# Side-chain changes in a minibinder against a CYTH domain-containing protein

The target is a CYTH domain-containing protein, possibly represented here by a single domain. The binding site spans several strands and a neighbouring helix, mixing hydrophobic and charged side chains. The binder is a helical miniprotein of 73 residues. All structures and binding effects described here are predicted by computation, and none is measured experimentally.

Target sequence: MEIERKFLVRKLPNLAGIRKVVYERYYLYKGNGIEIRIQKKMNRYEFERKIETTHLSRETQKFEITKQEFEFLKGQASEALVRDSYLISENPEVSIKIYHGRFEGLMRAEVEFKTEEEAEKFSAPEWFGSEISNSSLGRDSKLIDLTDEEFATELKVAV

Starting binder: MTKEELIKKDDELFEILKEYKEKYGNSKEPEDQRKILKLIIAYLELINEAGKFDEYTEEELKGLRNSIFKSLA

Here is the predicted structure of the unmutated complex.
């Protein structure tokens, strides 16, 4: 069960010394509150199925796949979403995602909680920007469907 | 592969996928979900073969692929 809130990053903290985890993500299916995707996470390959349960939470089934399976399934998808992930704190878990390619300029803070009550009580620090949990900028499956023009507009108005 | 062989293989895979979804579809174990994934990959390979017969539009092939992944839903 993943319970998350997501924000733009207004002021990027110092990331020196924090491990960068590179993701290359492809969507295979989206519909009816379900997402199926694959990703290369550094030198590992993963298959994920996510099922929406509440407005803040999703159940995830994730398992490692072979490089050959990844390459075959990648051929069924159209576009990669490439981002870096930095885990900057725990309790709550805070990570920063920095996007590349046509999504360059998007920096997202993701906060993962153990309970919905903790999520509801969370107060964002000053260096976070607008909350984007429910916007197209806040979910990779929606982000990848934006045109370049729509992305530029969404990023501009979300500040 | 001939058209007849393709249809026969599709029927076989459909029955096996139905059995696997019934047995493993609600399993939390990664090994069980991987078994379903292997069947889905076999189906995607079959759809690629079907595309060689000029009986399917690109849109129909995309629809078949999408319905295969939807079966995990």
């Amino acid at each position: 069960m993943e319970i998350e809130r997501k924000f733009l990053v207004r002021k990027l903290p110092n990331l020196a010394g924090i491990r960068k985890v590179v993701y290359e993500r492809y969507y295979l299916y989206k519909g009816n509150g379900i997402e199926i995707r694959i990703q290369k996470k550094m030198n590992r390959y993963e298959f994920e199925r996510k099922i929406e349960t509440t407005h803040l939470s999703r159940e995830t089934q994730k398992f490692e796949i072979t490089k050959q399976e990844f390459e075959f399934l990648k051929g069924q998808a159209s576009e990669a979403l490439v981002r870096d992930s930095y885990l900057i704190s725990e309790n709550p878990e805070v990570s920063i995602k920095i996007y590349h390619g046509r999504f360059e300029g998007l920096m997202r803070a993701e906060v993962e909680f153990k309970t919905e009550e903790e999520a509801e009580k969370f107060s964002a620090p000053e260096w976070f920007g607008s909350e984007i949990s429910n916007s197209s900028l806040g979910r990779d499956s929606k982000l990848i469907d934006l045109t370049d023009e729509e992305f530029a507009t969404e990023l501009k108005v979300a500040v | 592969m001939t058209k007849e062989e393709l249809i026969k293989k599709d029927d076989e895979l459909f029955e096996i996928l139905k059995e696997y979804k019934e047995k493993y579809g609600n399993s939390k174990e990664p090994e069980d979900q991987r078994k379903i994934l292997k069947l889905i990959i076999a189906y995607l390979e079959l759809i690629n073969e079907a595309g060689k017969f000029d009986e399917y539009t690109e849109e129909e092939l995309k629809g078949l692929r999408n319905s295969i992944f939807k079966s995990l839903a």

Each step alters the reference, the best design up to that point, and is compared with it. Headings name binder residues.

## Step 1: glutamine 33 to leucine, lysine 38 to glutamate

On the binder's second helix, Gln33 rests against target Phe63, while Lys38 grazes target Glu69. The variant ranks higher and becomes the reference. Leu33 lies against target Arg49 and Gln61, Glu38 has no lasting partner, and the binder's Ser27 backbone gains a hydrogen bond to target Arg49. This rearrangement may help, but neither change can be credited alone.

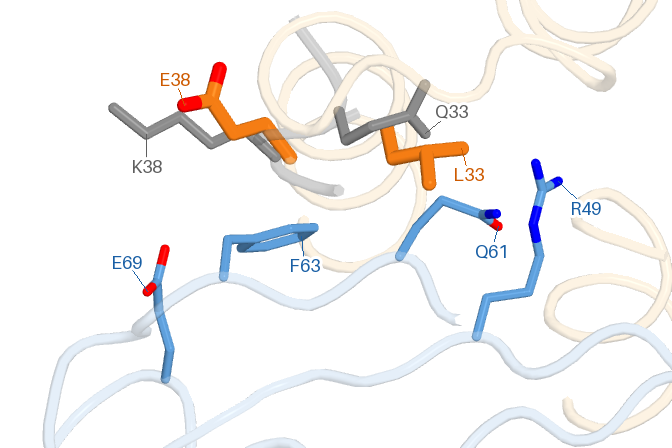
Glutamine 33 to leucine and lysine 38 to glutamate, with old side chains gray, new ones orange and target Arg49, Gln61, Phe63 and Glu69 blue. Dashes in these pictures mark polar contacts in a single prediction; only those that persist from model to model count as bonds in the text.

## Step 2: lysine 28 to alanine, arginine 34 to alanine

Lys28, in a loop, forms a salt bridge with target Glu59. Arg34, on the second helix, engages the target three ways: packing against Phe63, hydrogen bonding to the Glu64 backbone and pairing with Glu69. This design ranks far lower. The binder shifts, with Ala28 brushing target Gln61 and Ala34 retaining only Phe63. Losing both salt bridges and the hydrogen bond is the likely cost.

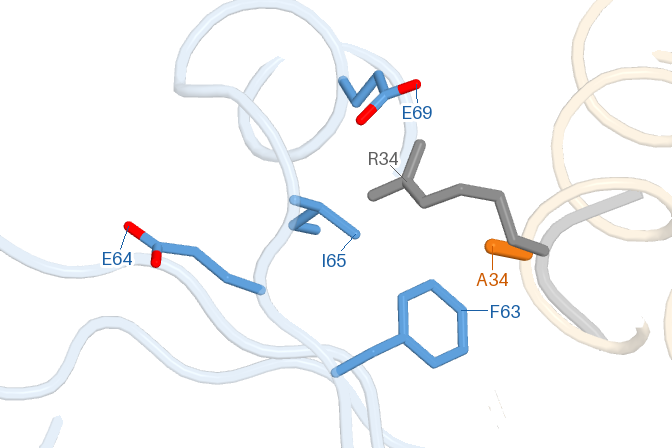
Arginine 34 to alanine, with target Phe63, Glu64, Ile65 and Glu69.

## Step 3: leucine 37 to isoleucine, alanine 73 to isoleucine

Leu37, on the second helix, nestles among target Phe47, Phe63 and Leu73. The terminal Ala73 touches target Tyr29 and Ile34. The pair underperforms badly in silico, and no reliable binding mode emerges. Isoleucine branches close to the backbone and may fit poorly at either position.

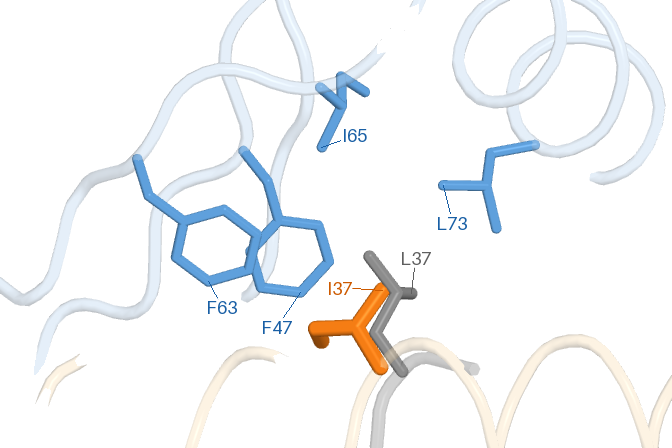
Leucine 37 to isoleucine, with target Phe47, Phe63, Ile65 and Leu73.

## Step 4: aspartate 10 to phenylalanine, leucine 33 to glutamine, arginine 65 to tyrosine

Asp10, on the first helix, has no regular target partner. Leu33 meets target Arg49 and Gln61, and Arg65, on the third helix, hydrogen bonds to target Gln76. The result outperforms the reference in silico and replaces it.

Phe10 stays clear of the target, and Gln33 returns to target Phe63. Tyr65 both packs against target Leu28 and hydrogen bonds to its backbone, while binder Phe69 gains target Tyr29 and Ile36. Better seating of the third helix may explain the improvement, which comes despite loss of the binder's Lys28 salt bridge.

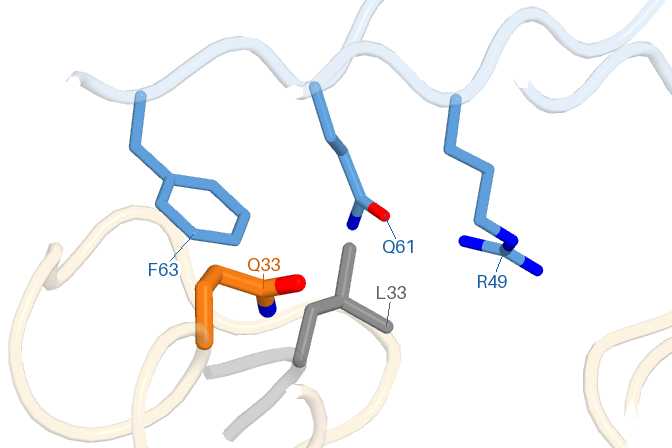
Leucine 33 to glutamine, with target Arg49, Gln61 and Phe63.

## Step 5: arginine 34 to isoleucine, asparagine 66 to isoleucine

Arg34 holds its three target contacts, and Asn66, on the third helix, leans on target Tyr29. The ranking falls sharply, and the binder cannot be placed with confidence. Isoleucine offers neither charge nor side-chain hydrogen bonds, which probably matters at position 34.

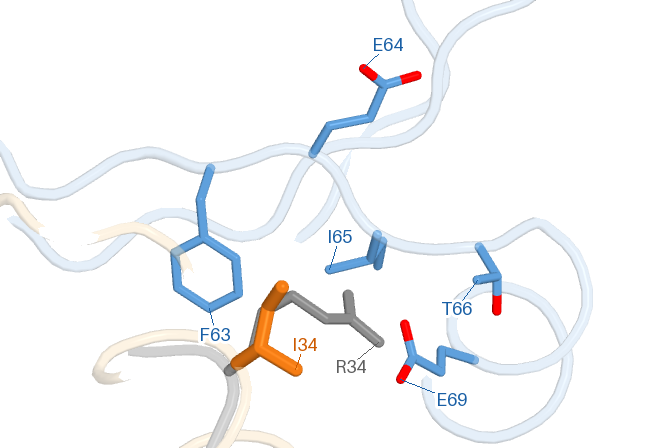
Arginine 34 to isoleucine, overlaid on the reference pose, with target Phe63, Glu64 and Glu69.

## Step 6: leucine 44 to tyrosine, phenylalanine 69 to valine, lysine 70 to tyrosine

Leu44, on the second helix, meets target Phe72 and Gln76. On the third, Phe69 covers target Leu28, Tyr29 and Ile36, and Lys70 touches Tyr29. The variant ranks much lower. Tyr44 adds target Leu73, but Val69 keeps only Tyr29, Tyr70 disengages, and Tyr65 stops packing against target Leu28. Valine is plausibly too small to replace the ring.

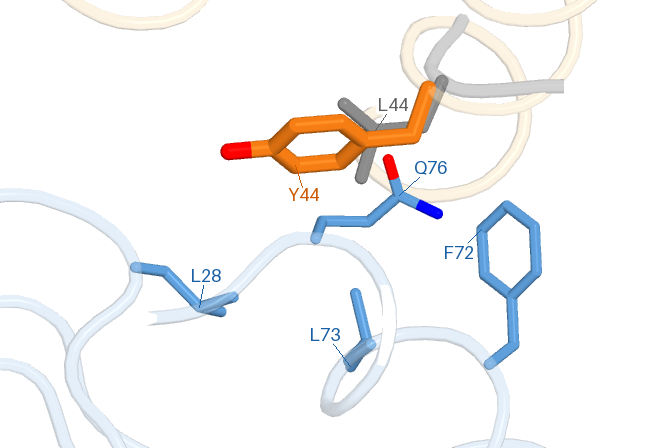
Leucine 44 to tyrosine, with target Leu28, Phe72, Leu73 and Gln76.

## Step 7: leucine 17 to valine, asparagine 48 to leucine

Leu17, on the first helix, makes no consistent target contact. Asn48, on the second, only skims target Phe72 and Gln76. In silico the design outperforms the reference, and both changes carry forward. Val17 remains uninvolved, whereas Leu48 settles against target Phe72. Matching a hydrophobic side chain to this ring is the likelier source of the gain.

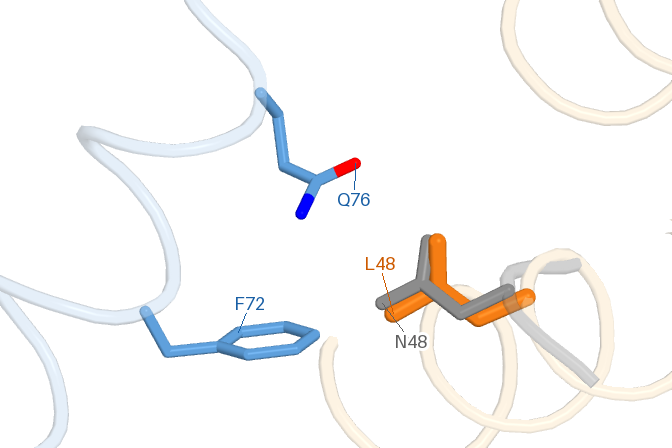
Asparagine 48 to leucine, with target Phe72 and Gln76.

## Step 8: arginine 34 to methionine, alanine 73 to leucine

Arg34 bridges to target Glu69, and Ala73 sits against target Ile34. A far lower ranking follows, without a dependable pose. Methionine is long and flexible but uncharged, and leucine may crowd the binder's terminus.

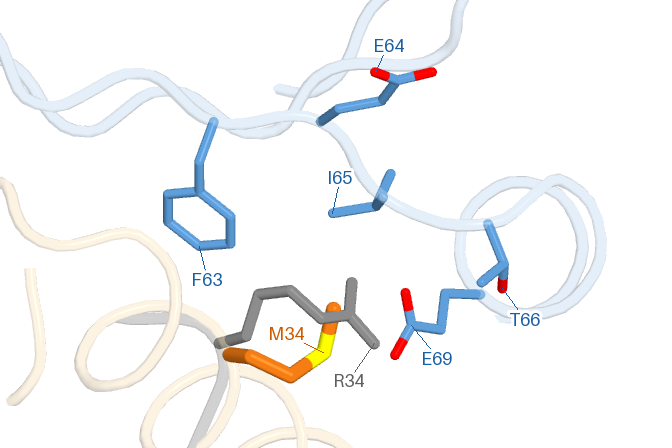
Arginine 34 to methionine, overlaid on the reference pose, with target Phe63, Glu64 and Glu69.

## Step 9: glutamine 33 to asparagine, isoleucine 41 to glutamate

Gln33 hydrogen bonds to target Gln61 and contacts Phe63. Ile41, on the same helix, lies against target Glu69 and Phe72. This combination underperforms heavily in silico. The binder docks differently, with the shorter Asn33 detached and Glu41 touching only target Phe72. Repulsion from target Glu69 may contribute.

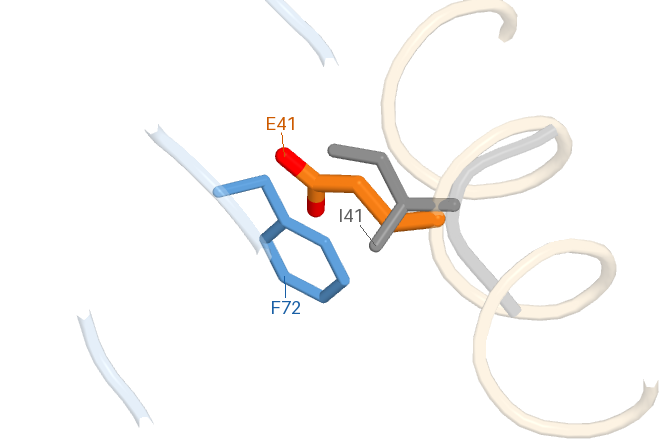
Isoleucine 41 to glutamate, with the reference overlaid on the variant's pose beside target Phe72.

## Step 10: isoleucine 41 to phenylalanine, asparagine 66 to valine, phenylalanine 69 to histidine

Ile41 adjoins target Glu69 and Phe72, while Asn66 and Phe69 share target Tyr29. The design ranks well below the reference, and its placement is uncertain. Phe41 may be too bulky, or His69 too polar for target Leu28 and Ile36.

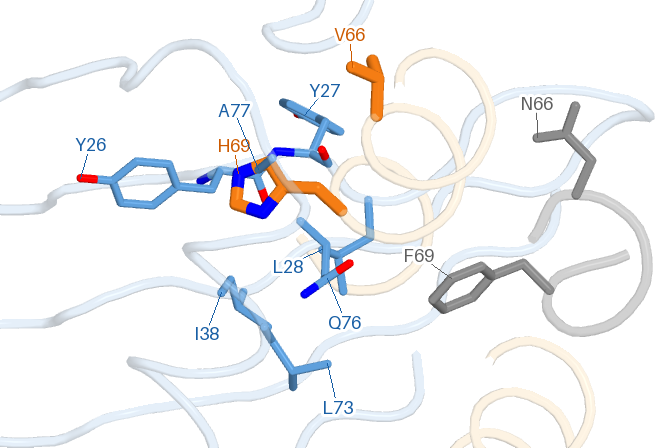
Phenylalanine 69 to histidine and asparagine 66 to valine, overlaid on the reference pose, with target Tyr26, Tyr27, Leu28 and Gln76.

## Step 11: arginine 34 to leucine, tyrosine 65 to glycine

Arg34 binds target Phe63, Glu64 and Glu69, and Tyr65 holds target Leu28. Together the changes rank far lower. In an altered pose, Leu34 scarcely reaches target Glu69 and Gly65 has no stable contact. Two helices probably lose an anchor at once.

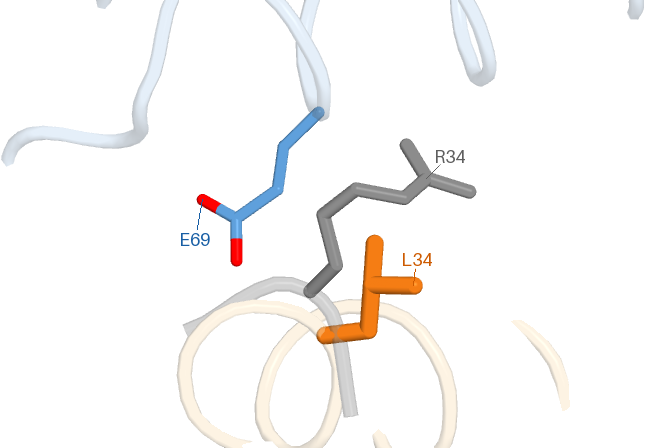
Arginine 34 to leucine, with the reference overlaid on the variant's pose beside target Glu69.

## Step 12: arginine 34 to phenylalanine, glutamate 45 to asparagine, leucine 48 to histidine

Arg34 pairs with target Glu69, and farther along its helix Glu45 and Leu48 contact target Phe72. The variant underperforms in silico by a wide margin, yielding no trustworthy complex. Losing the salt bridge and making position 48 more polar could both be responsible.

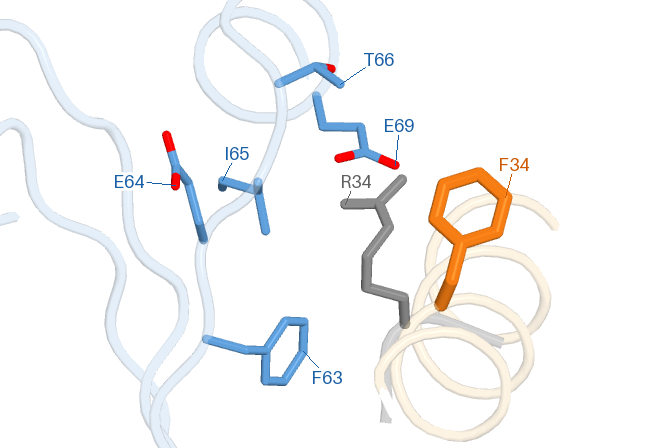
Arginine 34 to phenylalanine, overlaid on the reference pose, with target Phe63, Glu64 and Glu69.

## Step 13: arginine 34 to lysine, leucine 37 to isoleucine

Beside Arg34 and its polar contacts, Leu37 fits against target Phe47, Phe63 and Ile65. The pair ranks much lower, with the binding mode unresolved. Lysine keeps the charge but may not reach target Glu64 and Glu69 together. Because Ile37 also appears in step 3, it could equally be the cause.

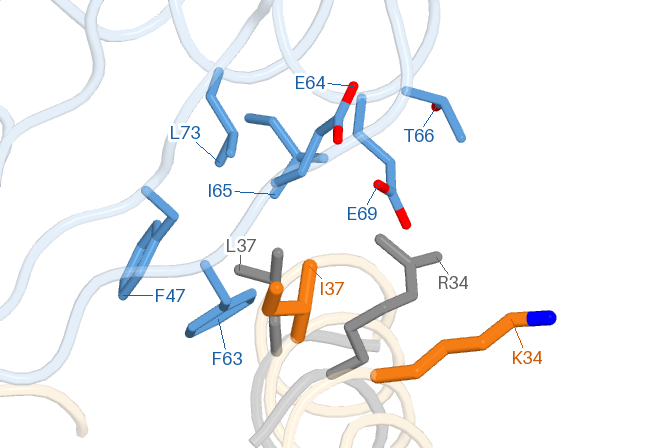
Leucine 37 to isoleucine and arginine 34 to lysine, overlaid on the reference pose, with target Phe47, Phe63, Glu64 and Glu69.

## Step 14: arginine 34 to alanine, leucine 44 to phenylalanine, tyrosine 65 to phenylalanine

Arg34 pairs with target Glu69, Leu44 contacts target Phe72, and Tyr65 hydrogen bonds to target Leu28. The ranking drops steeply. The binder reorients: Ala34 disengages, Phe44 moves to target Phe47, and Phe65 grazes target Leu73. Removing the polar groups that fix its orientation is a plausible cause.

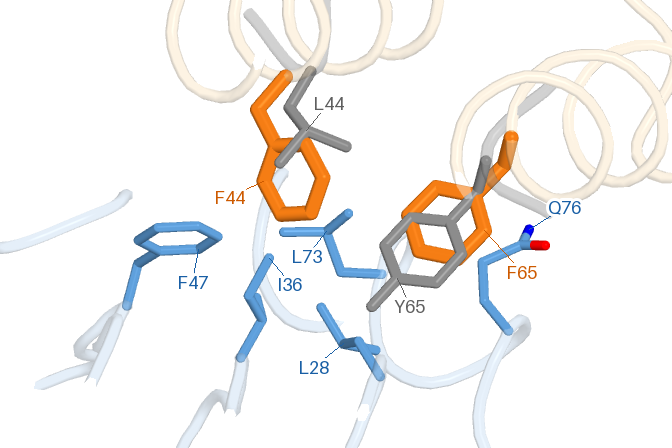
Tyrosine 65 to phenylalanine and leucine 44 to phenylalanine, with the reference overlaid on the variant's pose beside target Leu28, Phe47 and Leu73.

## Step 15: tyrosine 65 to arginine, phenylalanine 69 to serine

Both binder rings contact target Leu28, and Phe69 also reaches target Tyr29 and Ile36. This design underperforms severely in silico and lacks a credible pose. Earlier references accommodate Arg65, so the small, polar Ser69 is the stronger suspect.

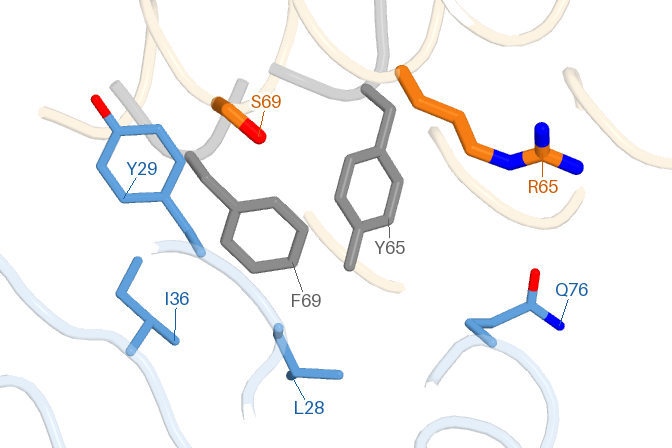
Phenylalanine 69 to serine and tyrosine 65 to arginine, with target Leu28, Tyr29, Ile36 and Gln76.

## Step 16: tyrosine 65 to phenylalanine, phenylalanine 69 to asparagine

Tyr65 hydrogen bonds to the target Leu28 backbone, next to the patch under Phe69. The variant ranks far lower. Phe65 still packs against target Leu28, and Asn69 takes over the hydrogen bond and touches target Tyr29. That bond apparently cannot offset the lost hydrophobic cover, and the binder's Gly25 also loses its backbone hydrogen bonds to target Arg49 and Gln61.

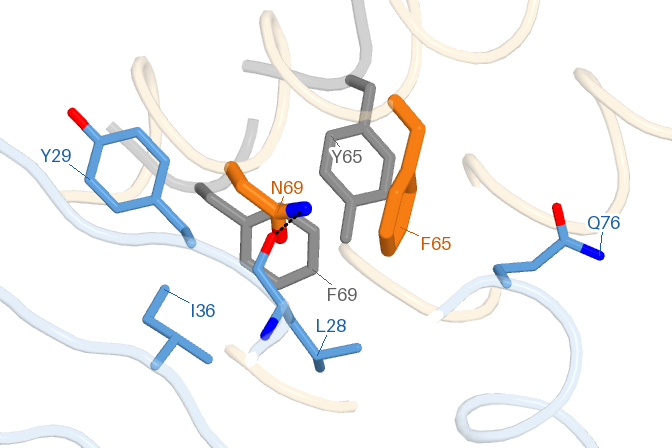
Phenylalanine 69 to asparagine and tyrosine 65 to phenylalanine, with target Leu28, Tyr29, Ile36 and Gln76.

## The resulting design

The best design comes from step 7. It ranks far higher than the start, has a confidently predicted interface, and carries Phe10, Val17, Glu38, Leu48 and Tyr65.

Final binder: MTKEELIKKFDELFEIVKEYKEKYGNSKEPEDQRKILELIIAYLELILEAGKFDEYTEEELKGLYNSIFKSLA

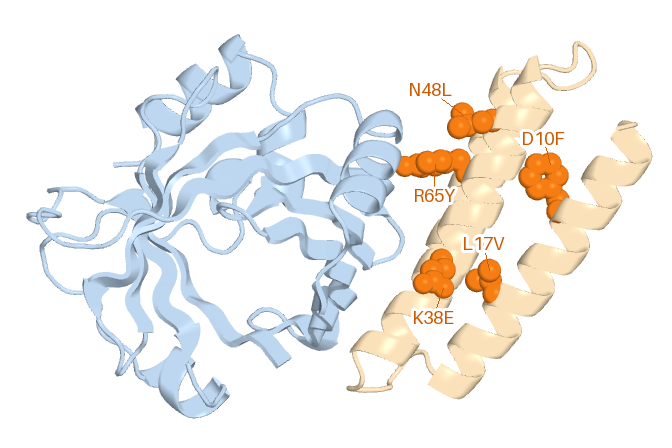
The final complex, with the target pale blue, the binder pale orange and side chains that differ from the start as orange spheres.

## What the target favors

On the binder's second helix, the predictions favor Arg34 against target Phe63, Glu64 and Glu69, and Leu37 against target Phe47, Phe63 and Ile65. They favor aliphatic side chains at 41, 44 and 48 around target Phe72. On the third helix, they favor Phe69 over target Leu28, Tyr29 and Ile36, with Tyr65 supplying both packing and a hydrogen bond. Position 33 accepts glutamine or leucine.

The predictions disfavor replacing Arg34, putting smaller or polar residues at 69, isoleucine at 37, acidic or bulky residues at 41, and enlarging Ala73. Every step combines changes, so these preferences are inferences, best supported at positions 34 and 69, where varied replacements all accompany large losses.